Side-chain mutations in a minibinder against a bacterial metallopeptidase family protein

The site on this bacterial metallopeptidase family protein posed a problem of mixed chemistry. Its mostly helical surface placed nonpolar side chains beside acidic and basic ones, so a binder had to cover oily patches without stranding charges away from water.

Target sequence: MIDRPRFEELVSEALDSLPAWVLERIENVEVIVEARPPRDEPGLLGRYHGIPLTERRDWSYAGVLPDTITLYQRTIERVAGGDEAKLREVVVHTVEHEVAHHFGISDERLRELGAY

Starting 75-residue binder: MSRSERDRRDREMFQRLVDEIGDLARYYRSIGASDLSDEEILARLFAEYYRRFADDPTVLQMIDFIDSMVRHRIR

Folding the sequences together gives this model.
Amino acid sequence: MIDRPRFEELVSEALDSLPAWVLERIENVEVIVEARPPRDEPGLLGRYHGIPLTERRDWSYAGVLPDTITLYQRTIERVAGGDEAKLREVVVHTVEHEVAHHFGISDERLRELGAY
Amino acid sequence: MSRSERDRRDREMFQRLVDEIGDLARYYRSIGASDLSDEEILARLFAEYYRRFADDPTVLQMIDFIDSMVRHRIR
């Protein structure tokens, strides 16, 4: 297992690989790395938590928490199976998947695109 | 145009691209999936969308992101 700072470097590389248009729209999104997913979801690679940007005008400043993307390091490493090229691929996939949720794309739509 | 109006327009365009490509992929799978793989269907769809929006750099970046998600799927 790689240490946390090295894993965070891979996450930063994945974020930096996104198109500029995407990067501009996630500047205010908080990215968090945790070791393990919730116990009732042991296979979880990542999670998006947030409110769509234009849902409430009255809440645009007050009471709105920042969107967060969480990556679960041990799950991602387990799926990568000890291969570094695969590890980078799984990190990119997880980042893109959760960023898609920020844009309002459902898991069902991701499956239809062949991007799940 | 204000920044929030541009951002809303861009999100609406992005959602439309996602929906159209997803709907078309589902359609082509339903009528001829045995002859073409998902990868072949999507590659042809992306080529058409890149051509259709060749003069719109913002939309091209949206297409690039969608295409990237397909390329980086986990088996």
């Amino acid at each position: 297992m790689i240490d946390r700072p090295r894993f965070e470097e891979l996450v930063s590389e994945a974020l930096d690989s996104l198109p500029a248009w995407v990067l501009e729209r996630i500047e205010n999104v908080e990215v968090i790395v945790e070791a393990r997913p919730p116990r009732d979801e042991p296979g979880l690679l990542g999670r998006y938590h947030g409110i769509p940007l234009t849902e409430r005008r009255d809440w645009s400043y007050a009471g709105v928490l920042p969107d967060t993307i969480t990556l679960y390091q041990r799950t991602i490493e387990r799926v990568a199976g000890g291969d570094e090229a695969k590890l980078r691929e799984v990190v990119v996939h997880t980042v893109e998947h959760e960023v898609a949720h920020h844009f309002g794309i459902s898991d069902e739509r991701l499956r239809e695109l062949g991007a799940y | 145009m204000s920044r929030s109006e541009r951002d809303r327009r861009d999100r609406e365009m992005f959602q439309r691209l996602v929906d159209e490509i997803g709907d078309l992929a589902r359609y082509y799978r339903s009528i001829g999936a045995s002859d073409l793989s998902d990868e072949e269907i999507l590659a042809r769809l992306f080529a058409e969308y890149y051509r259709r929006f060749a003069d719109d750099p913002t939309v091209l970046q949206m297409i690039d992101f969608i295409d990237s998600m397909v390329r980086h799927r986990i088996r």

All structures and outcomes here were computed rather than measured, and may not reflect real binding. Every mutation was in the binder, and each mutant was compared with the parent, the best design up to that point.

With Gln61 to Glu and Met69 to Leu present, the binder's predicted hold loosened greatly. Glu61 kept a hydrogen bond to the backbone of target Trp21 but lost its contacts with target Pro19 and Ala20, while Leu69 retained methionine's partners. This suggested that Gln61 mattered, since an amide can donate hydrogen bonds and a carboxylate cannot.

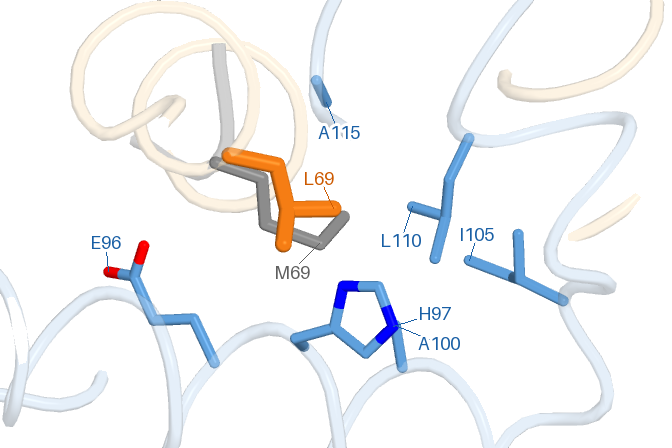
Met69 to Leu near target Glu96 and Ala100, with the old side chain gray, the new one orange and target residues blue. Throughout, dashed lines are the polar contacts of just the one model drawn; only those that persist from model to model count as bonds in the text.

The mutant combining Ile21 to Val and Ile66 to Lys was expected to bind far more weakly than the parent. Both isoleucines, in the first and third helices, had rested against target Leu113. The mutant could not be placed reliably, so a penalty for burying lysine's charge was only a possibility.

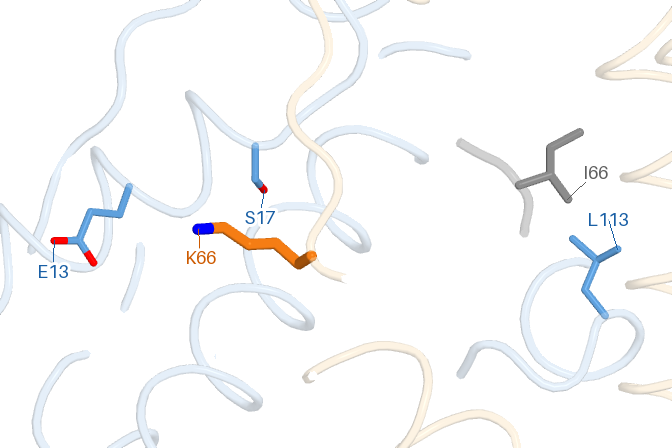
Ile66 to Lys, overlaid on the parent's pose, with target Glu13, Ser17 and Leu113.

With Asp10 to Glu and Ser68 to Met, predicted affinity rose, and this mutant became the parent. Glu10 preserved the contacts with target Trp21 and the salt bridge to target Arg25. Met68, in the third helix, traded a hydrogen bond to target Glu96 for packing against target Leu18, Pro19 and Glu96. The added nonpolar contact plausibly helped, although neither mutation was tested alone.

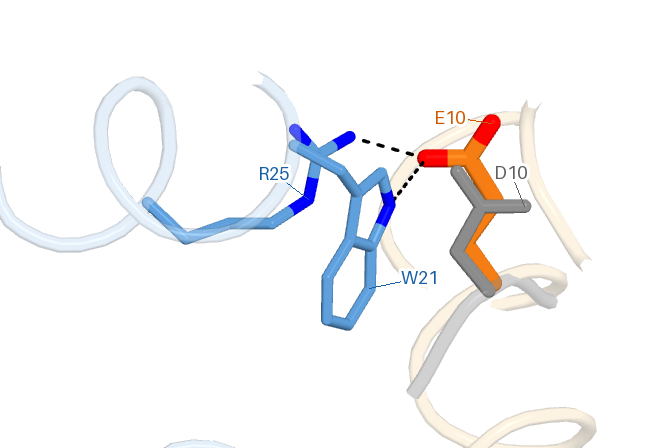
Asp10 to Glu with target Trp21 and Arg25.

When Gly22 to Ala, Ser34 to Gly, Leu42 to Met and Arg73 to Ser were introduced, the modelled complex was tighter, and all four were carried forward. Ala22, a better helix former than glycine, settled against target Arg109 and Leu113. Ser73, in the terminal loop, stayed against target Ala115 and added a hydrogen bond to the backbone of target Gly114. Binder positions 34 and 42 made little or no contact before or after.

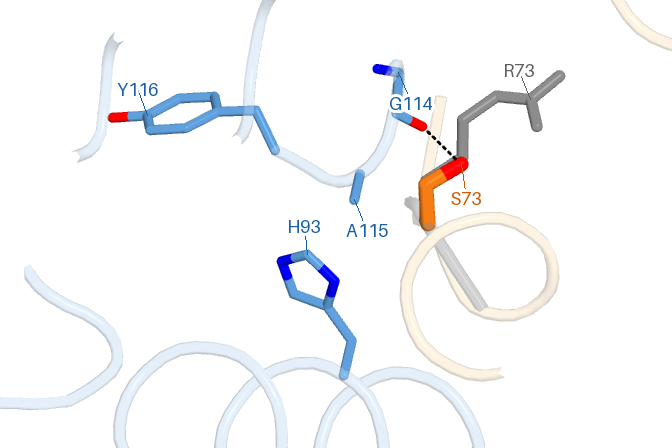
Arg73 to Ser with target His93, Gly114, Ala115 and Tyr116.

In the mutant bearing Glu10 to Arg, Val18 to Glu, Asp23 to Ile and Ile74 to Val, the predicted interaction was greatly weakened. No dependable arrangement emerged. Judging from the parent, the mutations removed acidic partners of target Arg25 and Arg109, put a charge against target Ile105, and shortened the side chain on target His93.

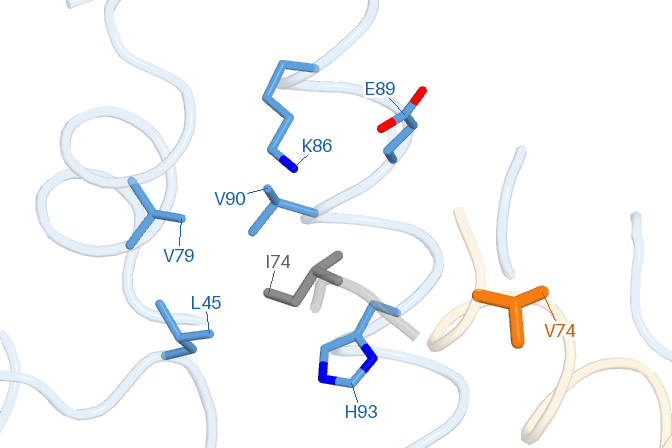
Ile74 to Val, overlaid on the parent's pose, near target Val90 and His93.

Ser30 to Ala and Glu39 to Asp left predicted affinity about unchanged, and the parent was kept. These positions, in the first and second helices, had no lasting contact with the target in either form.

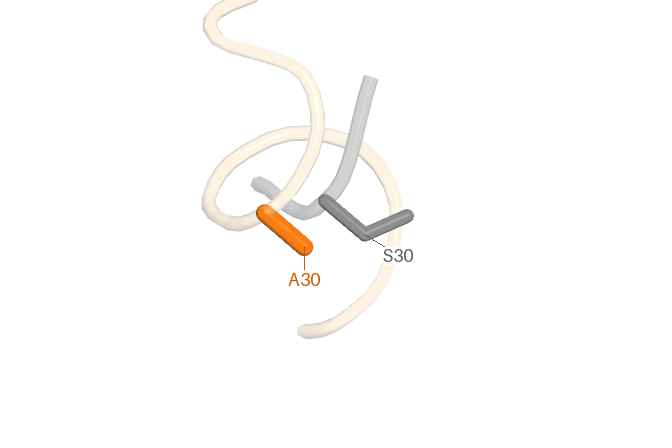
Ser30 to Ala, with no target residue near enough to draw.

With Met62 to Leu and His72 to Lys in the third helix, the computed hold loosened sharply. Leu62 still lay against target Trp21. His72 had fitted against target Val92 and Glu96 and hydrogen-bonded to the latter, whereas lysine offered only a salt bridge to that glutamate, perhaps a poor substitute for the ring. Binder Glu10 also lost its contacts with target Trp21.

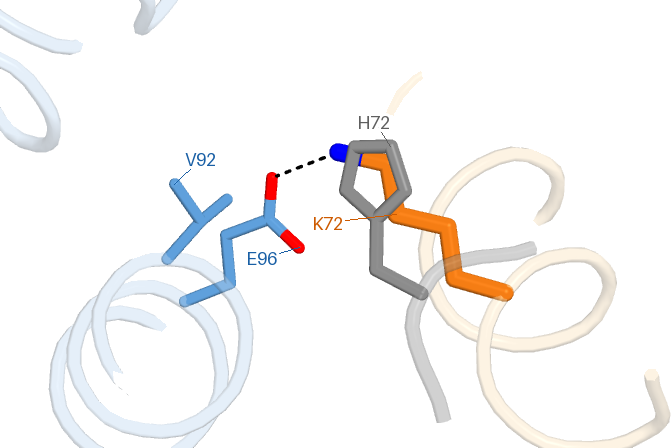
His72 to Lys with target Val92 and Glu96.

The Arg26 to Ala and Arg44 to Leu mutant was expected to bind on par with the parent, and was not retained. Arg26 had only grazed target Glu112 in this parent, and binder position 44 made no regular contact, so apparently little was lost.

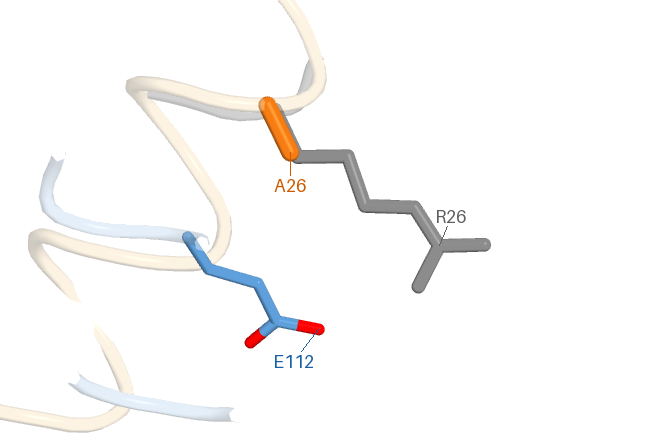
Arg26 to Ala with target Glu112.

With Arg3 to His, Asp64 to Val, Phe65 to Leu and Ile74 to Leu, predicted affinity stayed about level, and the parent remained. Phe65 had spanned target Leu18, Pro19, Val22, Glu96 and Val99, of which leucine kept only Val22. Leu74 added target Val90 to its contact with target His93, possibly compensating. Val64 still met target Pro19, and binder position 3 remained peripheral.

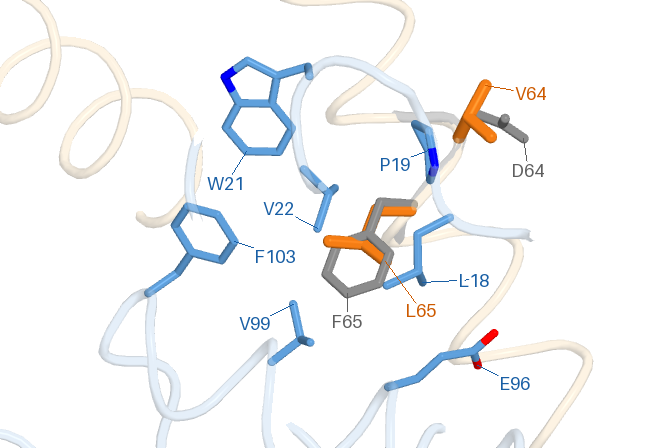
Phe65 to Leu and Asp64 to Val near target Leu18, Pro19, Val22, Glu96 and Val99.

When Asp19 to Leu and Met69 to Ile were introduced, the modelled complex was far weaker. Leu19 could not keep the salt bridge to target Arg109, and binder Ala22 and Asp23 also lost that arginine. Ile69 merely brushed target Ala100, where methionine had packed. Either the lost charge pairing or the shorter, branched side chain could have been responsible.

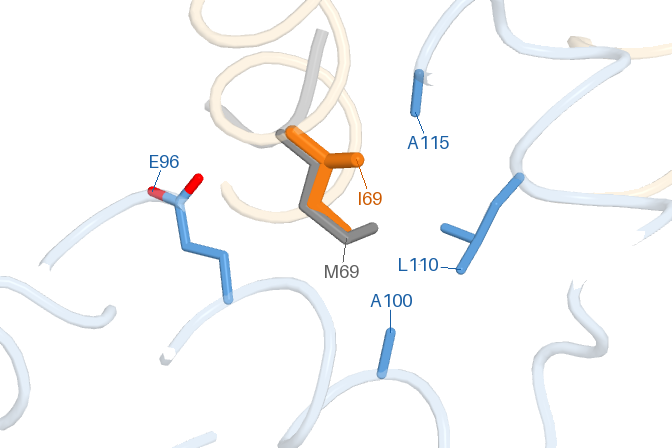
Met69 to Ile with target Glu96, Ala100, Leu110 and Ala115.

In the mutant carrying Arg11 to Leu, Ala22 to Glu, Ala25 to Met and Phe65 to Tyr, the predicted interaction was much weakened. Glu22 paired with target Arg109 but lay near the like charge of target Glu112, and binder Asp23 lost its salt bridge. Tyr65 hydrogen-bonded to the backbone of target Glu96 and Ala100, Leu11 reached target Leu53 and Thr54, and Met25 found no partner. Repulsion or the cost of burying a hydroxyl may have outweighed the new contacts.

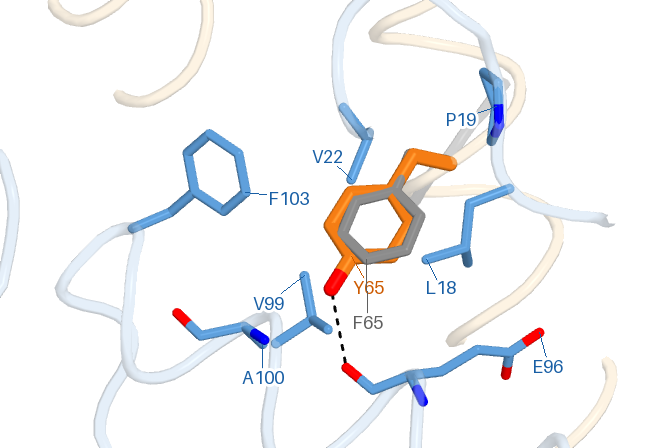
Phe65 to Tyr near target Val22, Glu96, Ala100 and Phe103.

Arg3 to Asn and Arg29 to Ile lowered predicted affinity. Arg29, late in the first helix, had donated a hydrogen bond to the backbone of target Glu112, which isoleucine's side chain could not do. This was the likelier cause, since Arg3 scarcely reached the target and had been replaced in an earlier neutral mutant.

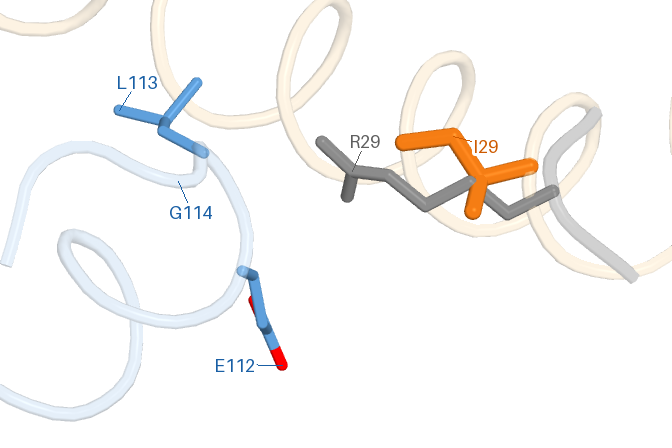
Arg29 to Ile with target Glu112, Leu113 and Gly114.

With Met68 to Trp and Val70 to Phe present, the predicted hold loosened greatly. Trp68 kept methionine's partners and added target Val92, while Phe70 met target Gly114 instead of Leu113. Elsewhere, binder Asp7 lost target Arg25 and binder Glu10 lost target Trp21, suggesting that the bulky rings disturbed the seating of the first helix.

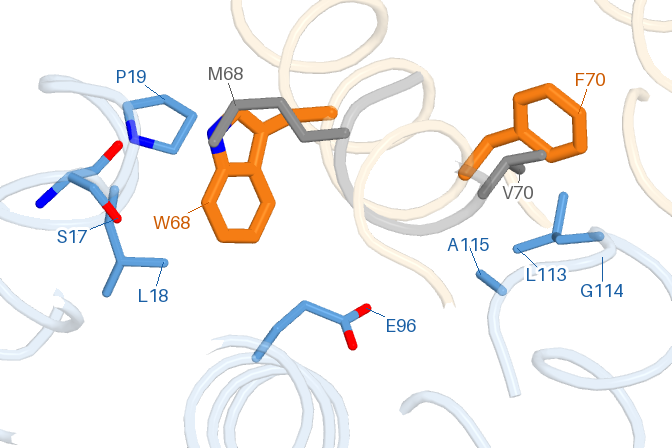
Met68 to Trp and Val70 to Phe near target Leu18, Pro19, Glu96, Leu113 and Gly114.

The Met13 to Gln and Phe46 to Leu mutant was expected to bind more strongly than the parent, and replaced it. Neither position, in the first and second helices, engaged the target, so direct contacts did not explain the gain. Small shifts brought binder Met42 onto target Leu113 and binder Phe65 onto target Phe103, while binder Thr58 and Asp64 lost their packing.

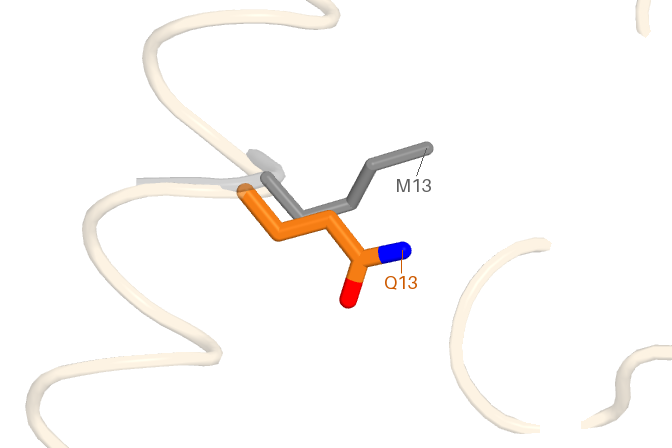
Met13 to Gln, with no target residue near enough to draw.

With Phe14 to Ile and Met69 to Leu, predicted affinity stayed roughly level, and the parent was kept. Ile14 retained target Phe103 but gave up target Trp21 and Ile105. Leu69 sat against target Glu96 and Ala100, which methionine by then only skimmed. This tolerance pointed again to Gln61 to Glu as the first mutant's likely liability.

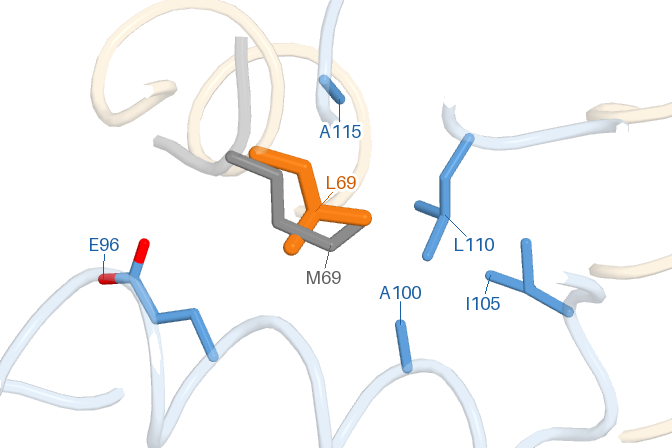
Met69 to Leu near target Glu96, Ala100 and Leu110.

When Val18 to Phe, Asp19 to Gln, Phe65 to Tyr and Met68 to Leu were introduced, the modelled complex was far weaker. Phe18 reached beyond target Ile105 to Arg109, Leu110 and Leu113, seemingly displacing binder Ala22. Gln19 lost the salt bridge to target Arg109, Leu68 kept only target Pro19, and Tyr65 again hydrogen-bonded to the target backbone. No single cause could be separated.

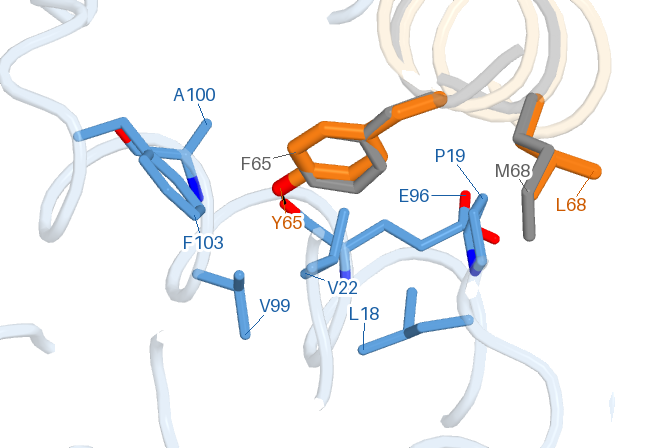
Phe65 to Tyr and Met68 to Leu near target Leu18, Pro19, Glu96 and Ala100.

The best design, predicted to bind far better than the starting one, carried Asp10 to Glu, Met13 to Gln, Gly22 to Ala, Ser34 to Gly, Leu42 to Met, Phe46 to Leu, Ser68 to Met and Arg73 to Ser.

Final sequence: MSRSERDRREREQFQRLVDEIADLARYYRSIGAGDLSDEEIMARLLAEYYRRFADDPTVLQMIDFIDMMVRHSIR

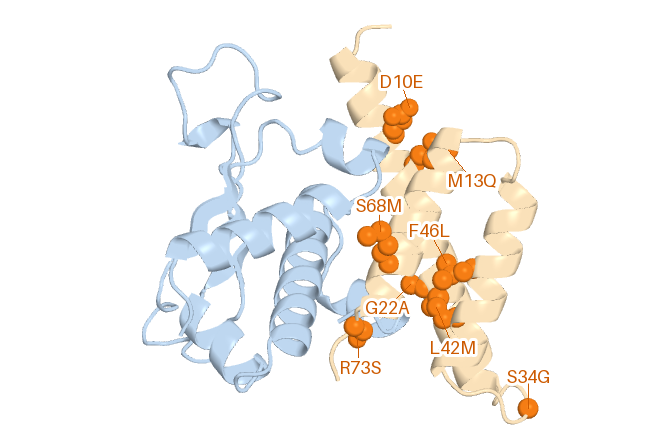
The final complex, with the target pale blue, the binder pale orange and the mutated side chains as orange spheres.

Because mutations came in groups, preferences at single positions remained inferences. Along the binder's first helix, the predictions favored acids at 7 and 10 facing target Arg25, acids at 19 and 23 facing target Arg109, and Arg29 reaching the backbone of target Glu112. They also favored compact nonpolar residues at 18 and 22, against target Ile105 and Leu113, with aliphatic side chains at 21, 66 and 70 surrounding that leucine.

In and after the binder's third helix, they favored Gln61 on the backbone of target Ala20 and Trp21, Phe65 and Met68 over target Leu18 and Pro19, His72 against target Val92 and Glu96, and Ser73 beside target Gly114. Isoleucine at binder position 14 and leucine at 65 or 69 were tolerated in the combinations tried. The predictions disfavored mutants that put charge on nonpolar patches, removed the acid at 19, placed tyrosine at 65, or added aromatic bulk at 18, 68 or 70, even when new contacts formed.